Interviewer: Which surface does this minibinder cover on its target, macrophage migration inhibitory factor (MIF) from Eubacteriales?

The target sequence is MPYIDAKLTISLSSEQKEELKSEFGKLISCLNKTETYLMVGIDDGADLWFGGMKLEAGAYIAVSLLGNAGPDQYDRMTREICKMLQEKFGIASDGVYVTYHPVRDWGWDGHNF

The starting binder is VTLSHRIAGAAAEFEQLASDTDQAISRSDGETREALERLLASIQYIVDFLDTLFEIAHAREKGETNEEAAAKLRRMLQ

Predicted structure:
């Protein structure tokens, strides 16, 4: 059970949002998770300031998961997210934060796991 | 809870086992590393199987047709 909340400065078309969602679906395997249980939220056209300066191109990616992964898995996922954002969306990696939120309690369909 | 919810919970347990195995691989070498890599692949196969069973069970719970459920099963067998 993972959730990815993506906040990006740039505006995305519906087709670009589908592409971003699909790329996160591929990358969740870094945490030994599958796209089957993945939820993706996308907020585009956001205002982000970093070091007191407004980012023209930047992103904040929050990754929540039921359970936990290892630090090497998180580091690899960060590298792959940054590579994908640069190659497909033109967002340089120094404008990207990624955070990981492992949790014990996760609800779906009216019940916790 | 529904059957699909129980299957998803089981998949989560195997996903955690996969993560723990992956961490053990990063600390290993030689024949031990190779054995753990084979174990990881087996765990990932179990997760893929549970994901397919989840989709079948969840579809039935939502009232999808037997034809839709059969299509998901056929993909699993490929």
């Amino acid at each position: 059970m993972p959730y990815i909340d993506a906040k990006l400065t740039i505006s995305l078309s519906s087709e670009q949002k589908e592409e971003l969602k699909s790329e996160f679906g591929k990358l969740i395997s870094c945490l030994n998770k599958t796209e089957t249980y993945l939820m993706v939220g996308i907020d585009d056209g956001a205002d982000l300031w970093f070091g007191g300066m407004k980012l023209e191109a930047g992103a904040y990616i929050a990754v929540s998961l039921l359970g936990n992964a290892g630090p090497d898995q998180y580091d690899r996922m960060t590298r792959e997210i940054c590579k994908m954002l640069q190659e497909k969306f033109g967002i340089a990696s120094d404008g990207v934060y990624v955070t990981y939120h492992p949790v014990r309690d996760w609800g779906w369909d009216g019940h916790n796991f | 809870v529904t059957l699909s919810h129980r299957i998803a919970g089981a998949a989560a347990e195997f996903e955690q086992l996969a993560s723990d195995t992956d961490q053990a691989i990063s600390r290993s070498d030689g024949e031990t590393r190779e054995a753990l890599e084979r174990l990881l692949a087996s765990i990932q196969y179990i997760v893929d199987f549970l994901d397919t069973l989840f989709e079948i069970a969840h579809a039935r719970e939502k009232g999808e047709t037997n034809e839709e459920a059969a299509a998901k099963l056929r993909r699993m067998l490929q």

Designer: Its first two helices lie across a patch made mostly of loops. The target offers aromatic Tyr37, Trp108 and Phe113, a polar stretch from Asn32 to Thr36, and an edge around Asn68 and Gln73. Every structure and outcome here is a computer prediction, with nothing measured.

Interviewer: With that binder as the baseline, what does p.Ser4Ile + p.Phe54Val do?

Designer: Binder Ser4 grazes target Trp108, while Phe54 rests against target Thr36, Tyr37 and Trp108. Predicted binding is sharply reduced, and no reliable pose emerges. Valine probably cannot fill the ring's space, though either edit could be responsible.

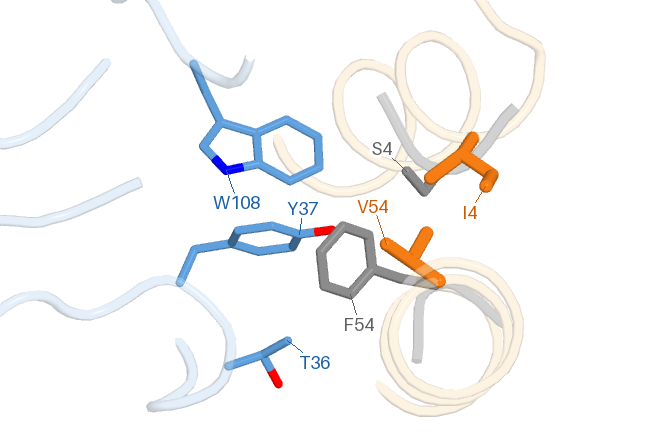
The p.Phe54Val and p.Ser4Ile edits near Thr36, Tyr37 and Trp108, with old side chains gray, new ones orange and target residues blue. Dashes in these pictures mark polar contacts in a single prediction; the discussion ignores those that don't recur across predictions.

Interviewer: And p.Glu15His + p.Asp22Val?

Designer: Glu15 forms a salt bridge with target Lys33, and Asp22 hydrogen-bonds to target Asn32. Predicted binding is essentially unchanged, so the baseline stays. Histidine meets Lys33 and Tyr37, and valine meets Gln73, perhaps offsetting the lost polar links.

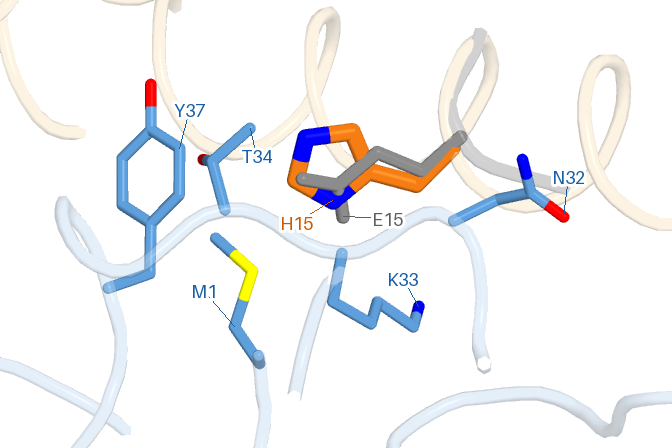
The p.Glu15His edit beside target Lys33 and Tyr37.

Interviewer: What about p.Gly9Ala + p.Ala11Ser + p.Val47Ala?

Designer: Gly9 brushes target Met1 and Phe113, Ala11 sits against Tyr37, and Val47 skims Thr34. Computed binding goes down. Positions 9 and 11 keep their partners, but Ala47 loses contact, and binder Asp51 loses its bond to target Thr36. Thinner nonpolar packing may contribute.

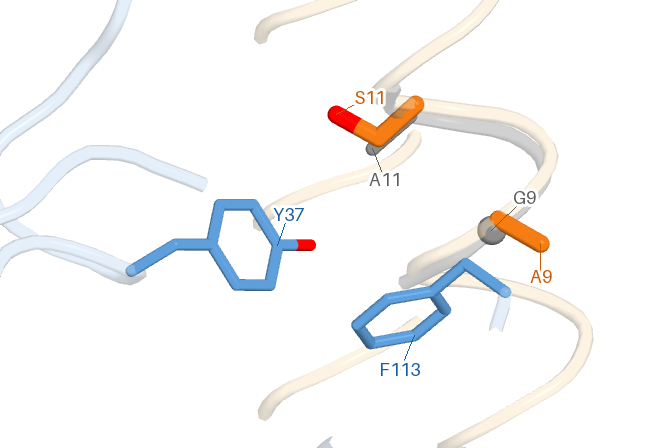
The p.Gly9Ala and p.Ala11Ser edits near target Tyr37 and Phe113.

Interviewer: How does p.Gln16His + p.Asp51Leu fare?

Designer: Gln16 bonds to the target backbone at Asn68, and Asp51 to Thr34, Thr36 and Tyr37. Predicted affinity falls steeply, with no dependable placement. Leucine cannot accept hydrogen bonds from those hydroxyl groups, a likely cause, although the edits are not separated.

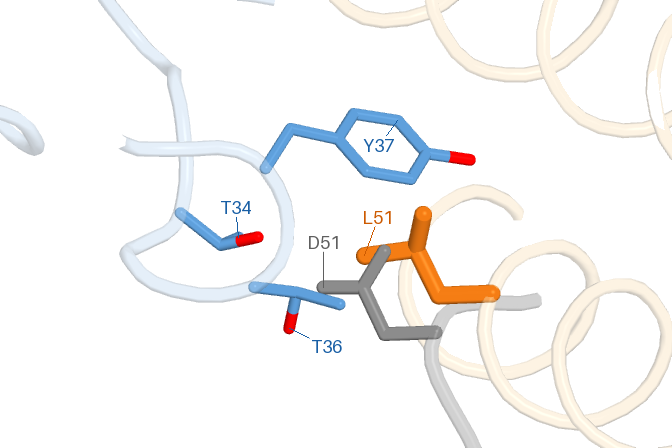
The p.Asp51Leu edit facing target Thr34, Thr36 and Tyr37.

Interviewer: Take p.Ala8Leu + p.Glu15Lys.

Designer: Ala8 nestles against target Tyr37 and Phe113, and Glu15 pairs with Lys33. This mutant is predicted to weaken binding greatly, and its pose is uncertain. Leucine may crowd the rings, and the new lysine may repel Lys33.

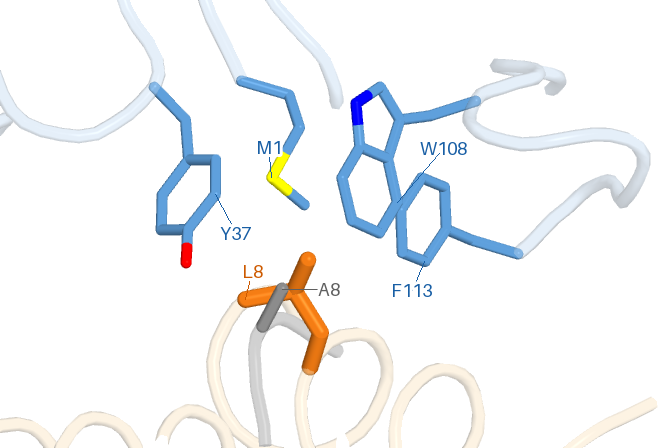
The p.Ala8Leu edit among target Met1, Tyr37, Trp108 and Phe113.

Interviewer: And p.Ala8Ile + p.Leu40Thr?

Designer: Ala8 has those same aromatic neighbours, and Leu40 just reaches target Asn32. Predicted binding is reduced. Isoleucine additionally touches target Met1 and Trp108, while threonine loses contact. Touching more residues need not mean fitting better.

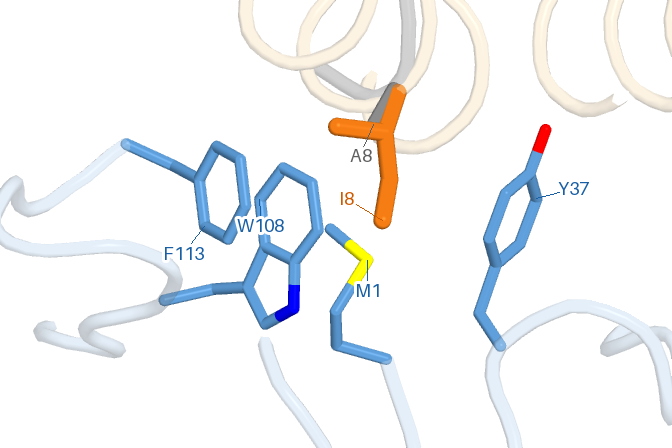
The p.Ala8Ile edit with target Met1, Tyr37, Trp108 and Phe113.

Interviewer: What happens with p.Ala18Glu + p.Leu50Phe?

Designer: Ala18 lies against target Asn32, and Leu50 grazes Tyr37. The pair is expected to reduce affinity. Glutamate adds a hydrogen bond to Asn32, and phenylalanine still only grazes Tyr37, so the contacts leave the decline unexplained.

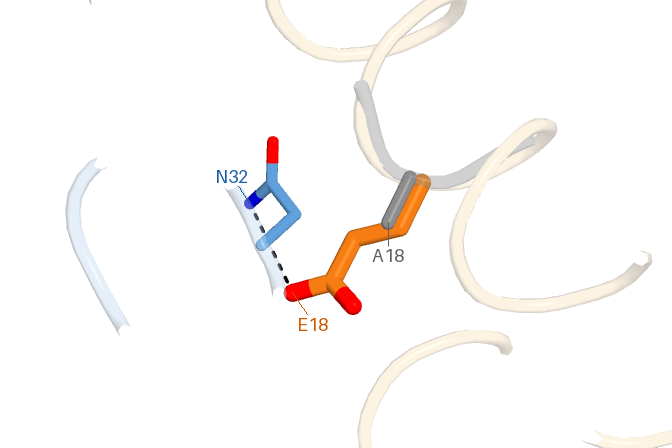
The p.Ala18Glu edit next to target Asn32.

Interviewer: Consider p.Val1Ser + p.Ala11Met + p.Asp51Thr.

Designer: Val1 touches target His111, Ala11 touches Tyr37, and Asp51 holds the hydroxyl cluster. Computed binding goes down heavily, leaving no trustworthy pose. Threonine is polar but uncharged and may not reproduce aspartate's bonds, while methionine could crowd Tyr37.

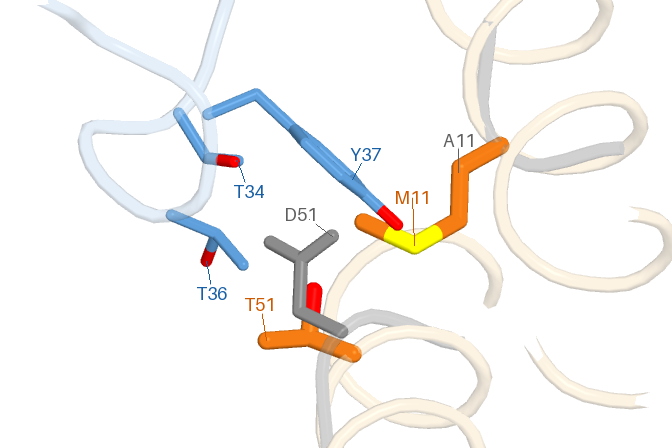
The p.Asp51Thr and p.Ala11Met edits near target Thr34, Thr36 and Tyr37.

Interviewer: What of p.His5Met + p.Gln23Ser?

Designer: His5 bonds to the target backbone at Trp108 and His111 and leans on Phe113, while Gln23 covers Gly70. Predicted affinity holds about level, and neither edit is kept. Methionine contacts the same residues plus Asn112, and serine bonds to Gln73, possibly compensating for histidine's bonds.

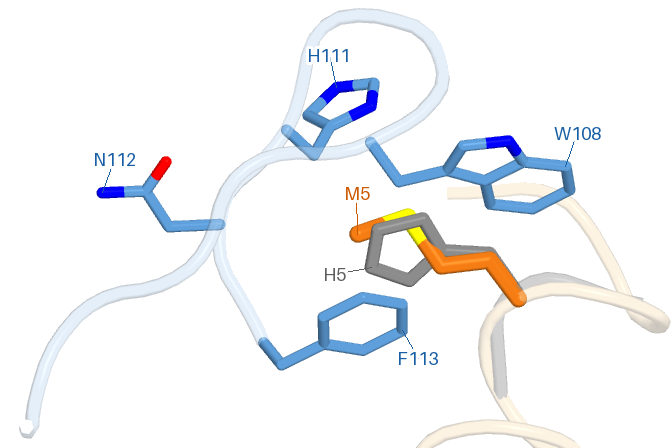
The p.His5Met edit against target Trp108, His111, Asn112 and Phe113.

Interviewer: And p.Glu15Gln + p.Gln44Leu?

Designer: Glu15 has its salt bridge to target Lys33, and Gln44 bonds to Asn32. Predicted binding is improved, making this the new baseline. Glutamine stays against Lys33 and bonds to Thr34, leucine only brushes Asn32, and binder Asp51 lets go of Thr36. A neutral amide may suit this loop, but credit could belong to either edit.

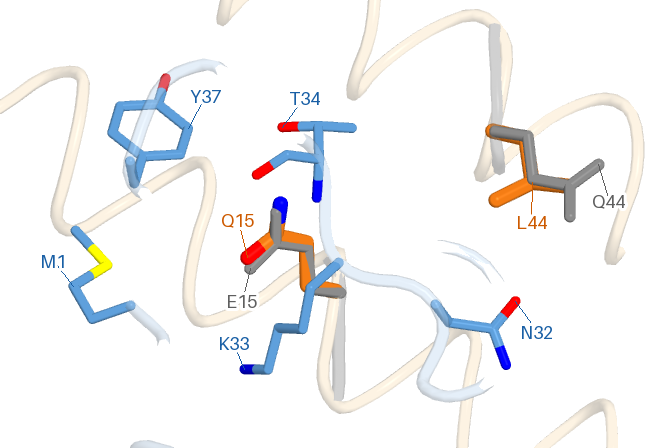
The p.Glu15Gln and p.Gln44Leu edits near target Asn32, Lys33 and Thr34.

Interviewer: What does p.Val47Ile do alone?

Designer: Val47 skims target Thr34. Computed binding stays about the same, so valine remains. Isoleucine is equally peripheral, suggesting the extra carbon finds little to hold. Binder Gln15 switches its bond from Thr34 to Lys33.

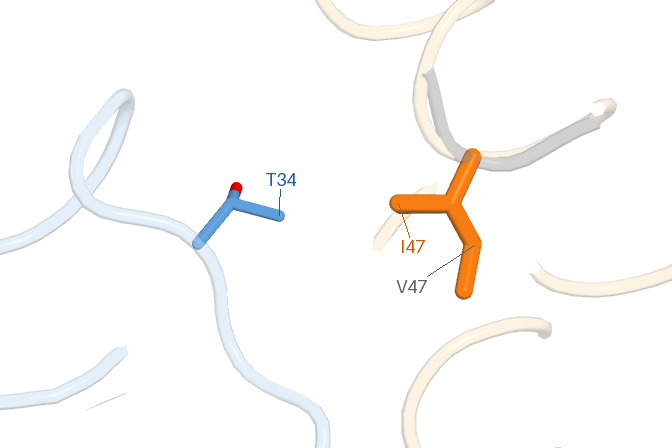
The p.Val47Ile edit beside target Thr34.

Interviewer: How about p.Ser4Ala + p.Ser19Asn?

Designer: Ser4 grazes target Trp108, and Ser19 bonds to Gln73 and the Asn68 backbone. Predicted binding is effectively unchanged, and the baseline stands. Alanine still grazes Trp108, while asparagine keeps both bonds and adds others to Asn32 and the Leu31 backbone. These may merely replace bonds to water.

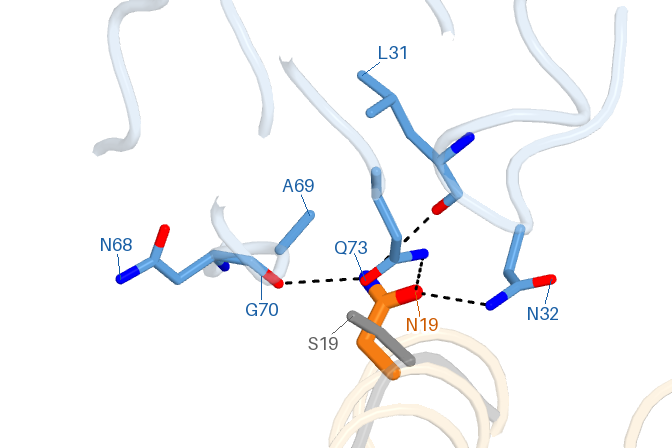
The p.Ser19Asn edit amid target Leu31, Asn32, Asn68 and Gln73.

Interviewer: And p.Ser4Tyr + p.Ala8Phe + p.Asp20Tyr?

Designer: Ser4 borders target Trp108, Ala8 meets Tyr37 and Phe113, and Asp20 has no lasting partner. Predicted affinity falls a long way. Tyr4 engages target Trp108 and Asp109, Phe8 adds Met1 and Trp108, and Tyr20 stays unengaged. Binder His5 loses its backbone bonds and Val1 leaves His111, suggesting the bulk displaces this end of the helix.

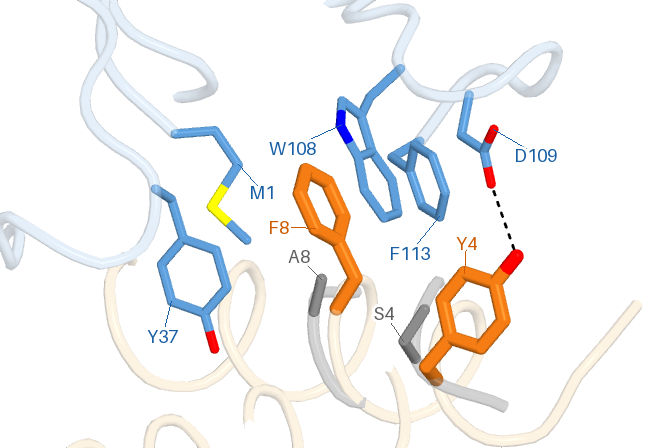
The p.Ala8Phe and p.Ser4Tyr edits around target Tyr37, Trp108, Asp109 and Phe113.

Interviewer: What about p.Ala70Leu?

Designer: Binder Ala70, in the third helix, makes no steady contact with MIF. The edit is expected to enhance affinity and joins the baseline. Leucine makes no steady contact either, so the interface offers no explanation. It might firm up the binder's fold.

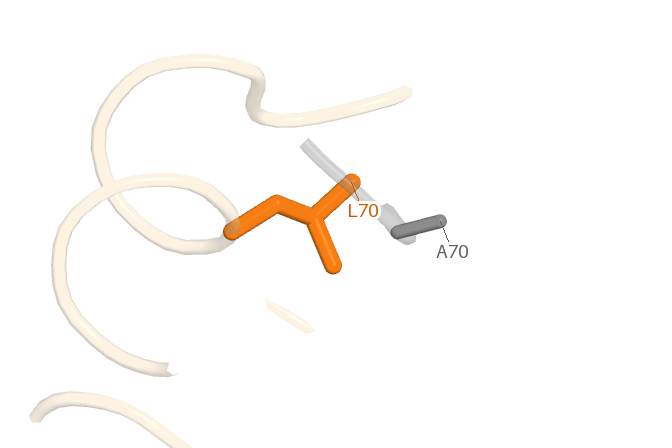
The p.Ala70Leu edit, with the old binder laid onto the new pose and no target residue close enough to draw.

Interviewer: Take p.Ala18Gly + p.Asp22Glu.

Designer: Ala18 rests on target Asn32, and in this baseline Asp22 bonds to Gln73. Computed binding goes down. Glutamate bonds to both and forms a salt bridge with target Arg76, but glycine hardly reaches Asn32, and binder Ser19 loses its Asn68 bond. Glycine may also loosen the helix.

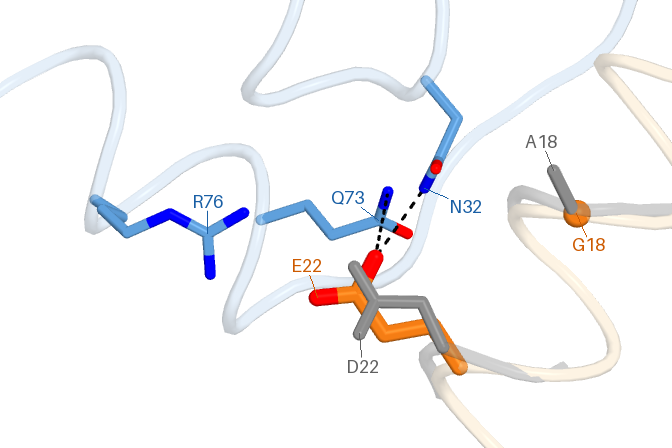
The p.Asp22Glu and p.Ala18Gly edits near target Asn32, Gln73 and Arg76.

Interviewer: And p.Glu31Arg + p.Ile46Thr + p.His58Arg?

Designer: Of these second-helix residues, only His58 steadily touches the target, at Trp108. The mutant is predicted to strengthen binding and becomes the baseline. Arginine 58 keeps that contact, and the other two remain unengaged. Arginine can lie favorably against an aromatic ring, but no edit is isolated.

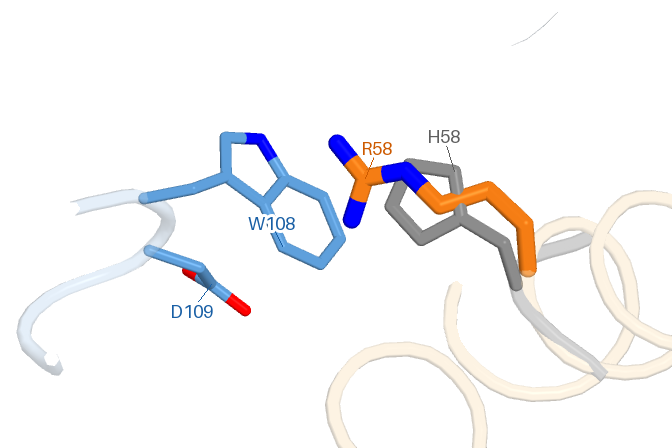
The p.His58Arg edit beside target Trp108 and Asp109.

Interviewer: What does p.Phe54Glu do?

Designer: Phe54 spans target Thr36, Tyr37 and Trp108. Predicted binding is greatly reduced. Glutamate retains only Tyr37, with a hydrogen bond, while binder Asp51 trades its Tyr37 bond for Thr36 and Ala11 loses Tyr37. This single edit suggests that a charged group cannot replace the ring's broad nonpolar face.

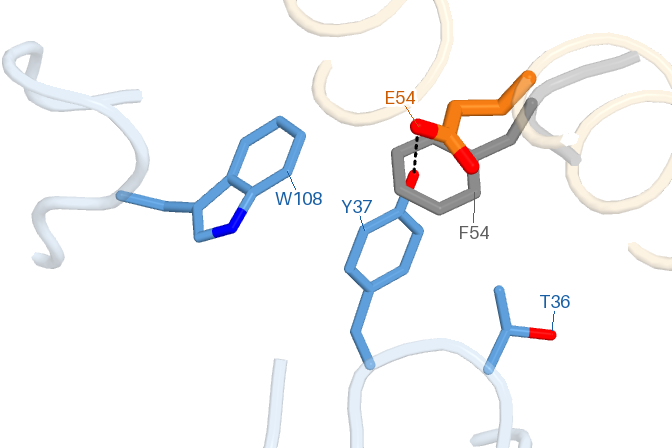
The p.Phe54Glu edit with target Thr36, Tyr37 and Trp108.

Interviewer: How does p.Ala8Val + p.Val47Ser fare?

Designer: Ala8 sits against target Tyr37 and Phe113, and Val47 skims Thr34. Predicted affinity falls sharply. Valine adds Met1 and Trp108, serine loses contact, and binder Ala12 and Gln15 lose their links to Met1 and Thr34, respectively. Even valine may wedge the helix away.

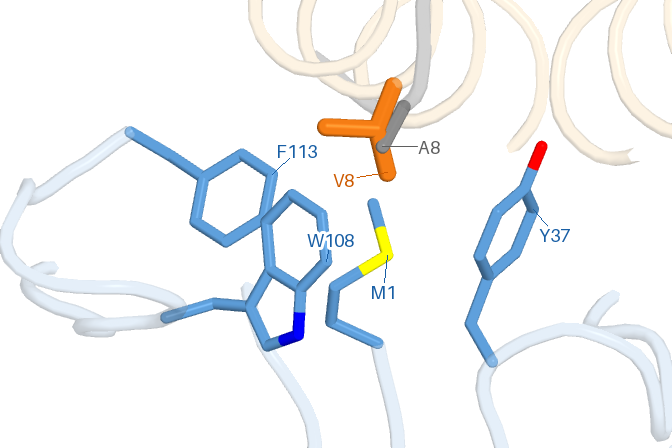
The p.Ala8Val edit among target Met1, Tyr37, Trp108 and Phe113.

Interviewer: And p.Ala12Met + p.Ser19Thr?

Designer: Ala12 touches target Met1, and Ser19 bonds to Asn68 and Gln73. These edits are predicted to weaken binding. Methionine also reaches target Leu66, while threonine gives up both bonds for one to Asn32 and contact with Ala69. Binder Gln23 leaves Gly70, so a loosened hold on this edge may be responsible.

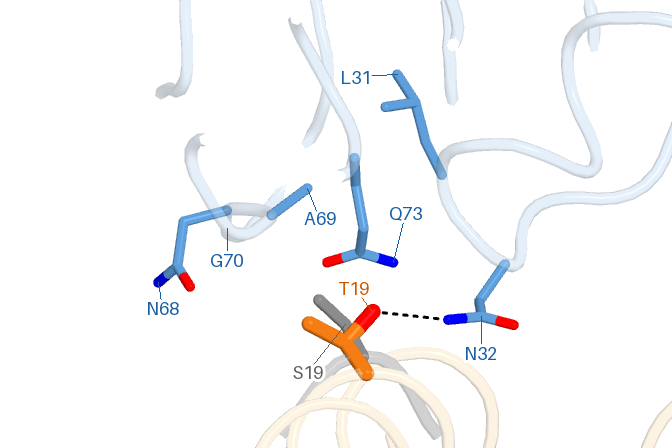
The p.Ser19Thr edit near target Asn32, Asn68, Ala69 and Gln73.

Interviewer: Which design is best overall?

Designer: The one carrying p.Glu15Gln + p.Glu31Arg + p.Gln44Leu + p.Ile46Thr + p.His58Arg + p.Ala70Leu. Its predicted binding is greatly improved over the start, and its modelled interface is confident.

Its sequence is VTLSHRIAGAAAEFQQLASDTDQAISRSDGRTREALERLLASILYTVDFLDTLFEIARAREKGETNEEALAKLRRMLQ

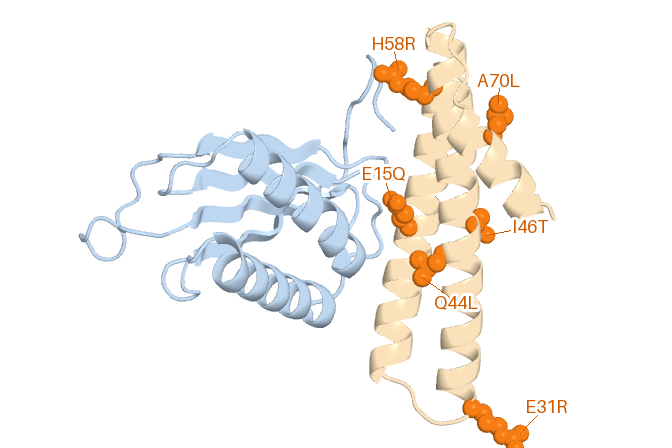
The whole final complex, with the target pale blue, the binder pale orange and side chains that differ from the start as orange spheres.

Interviewer: So what does this target want from a binder?

Designer: The predictions favor phenylalanine at binder position 54 against target Tyr37 and Trp108, aspartate at 51 for the hydroxyls of Thr34 and Tyr37, and little alanine at 8 against Tyr37 and Phe113. Along the first helix, they accept histidine or methionine at 5, keep alanines at 11, 12 and 18, and favor glutamine at 15, with serine or asparagine at 19 bonding to target Asn68 and Gln73. Leu44 and Arg58 belong to improved binders without individual proof, whereas Leu70 helps alone from outside the interface.

They argue most directly against replacing the ring at 54 with glutamate. Enlarging 8, losing aspartate at 51 and shrinking 47 also look unfavorable, though those edits always have companions. Extra contacts alone are a poor guide to predicted affinity here.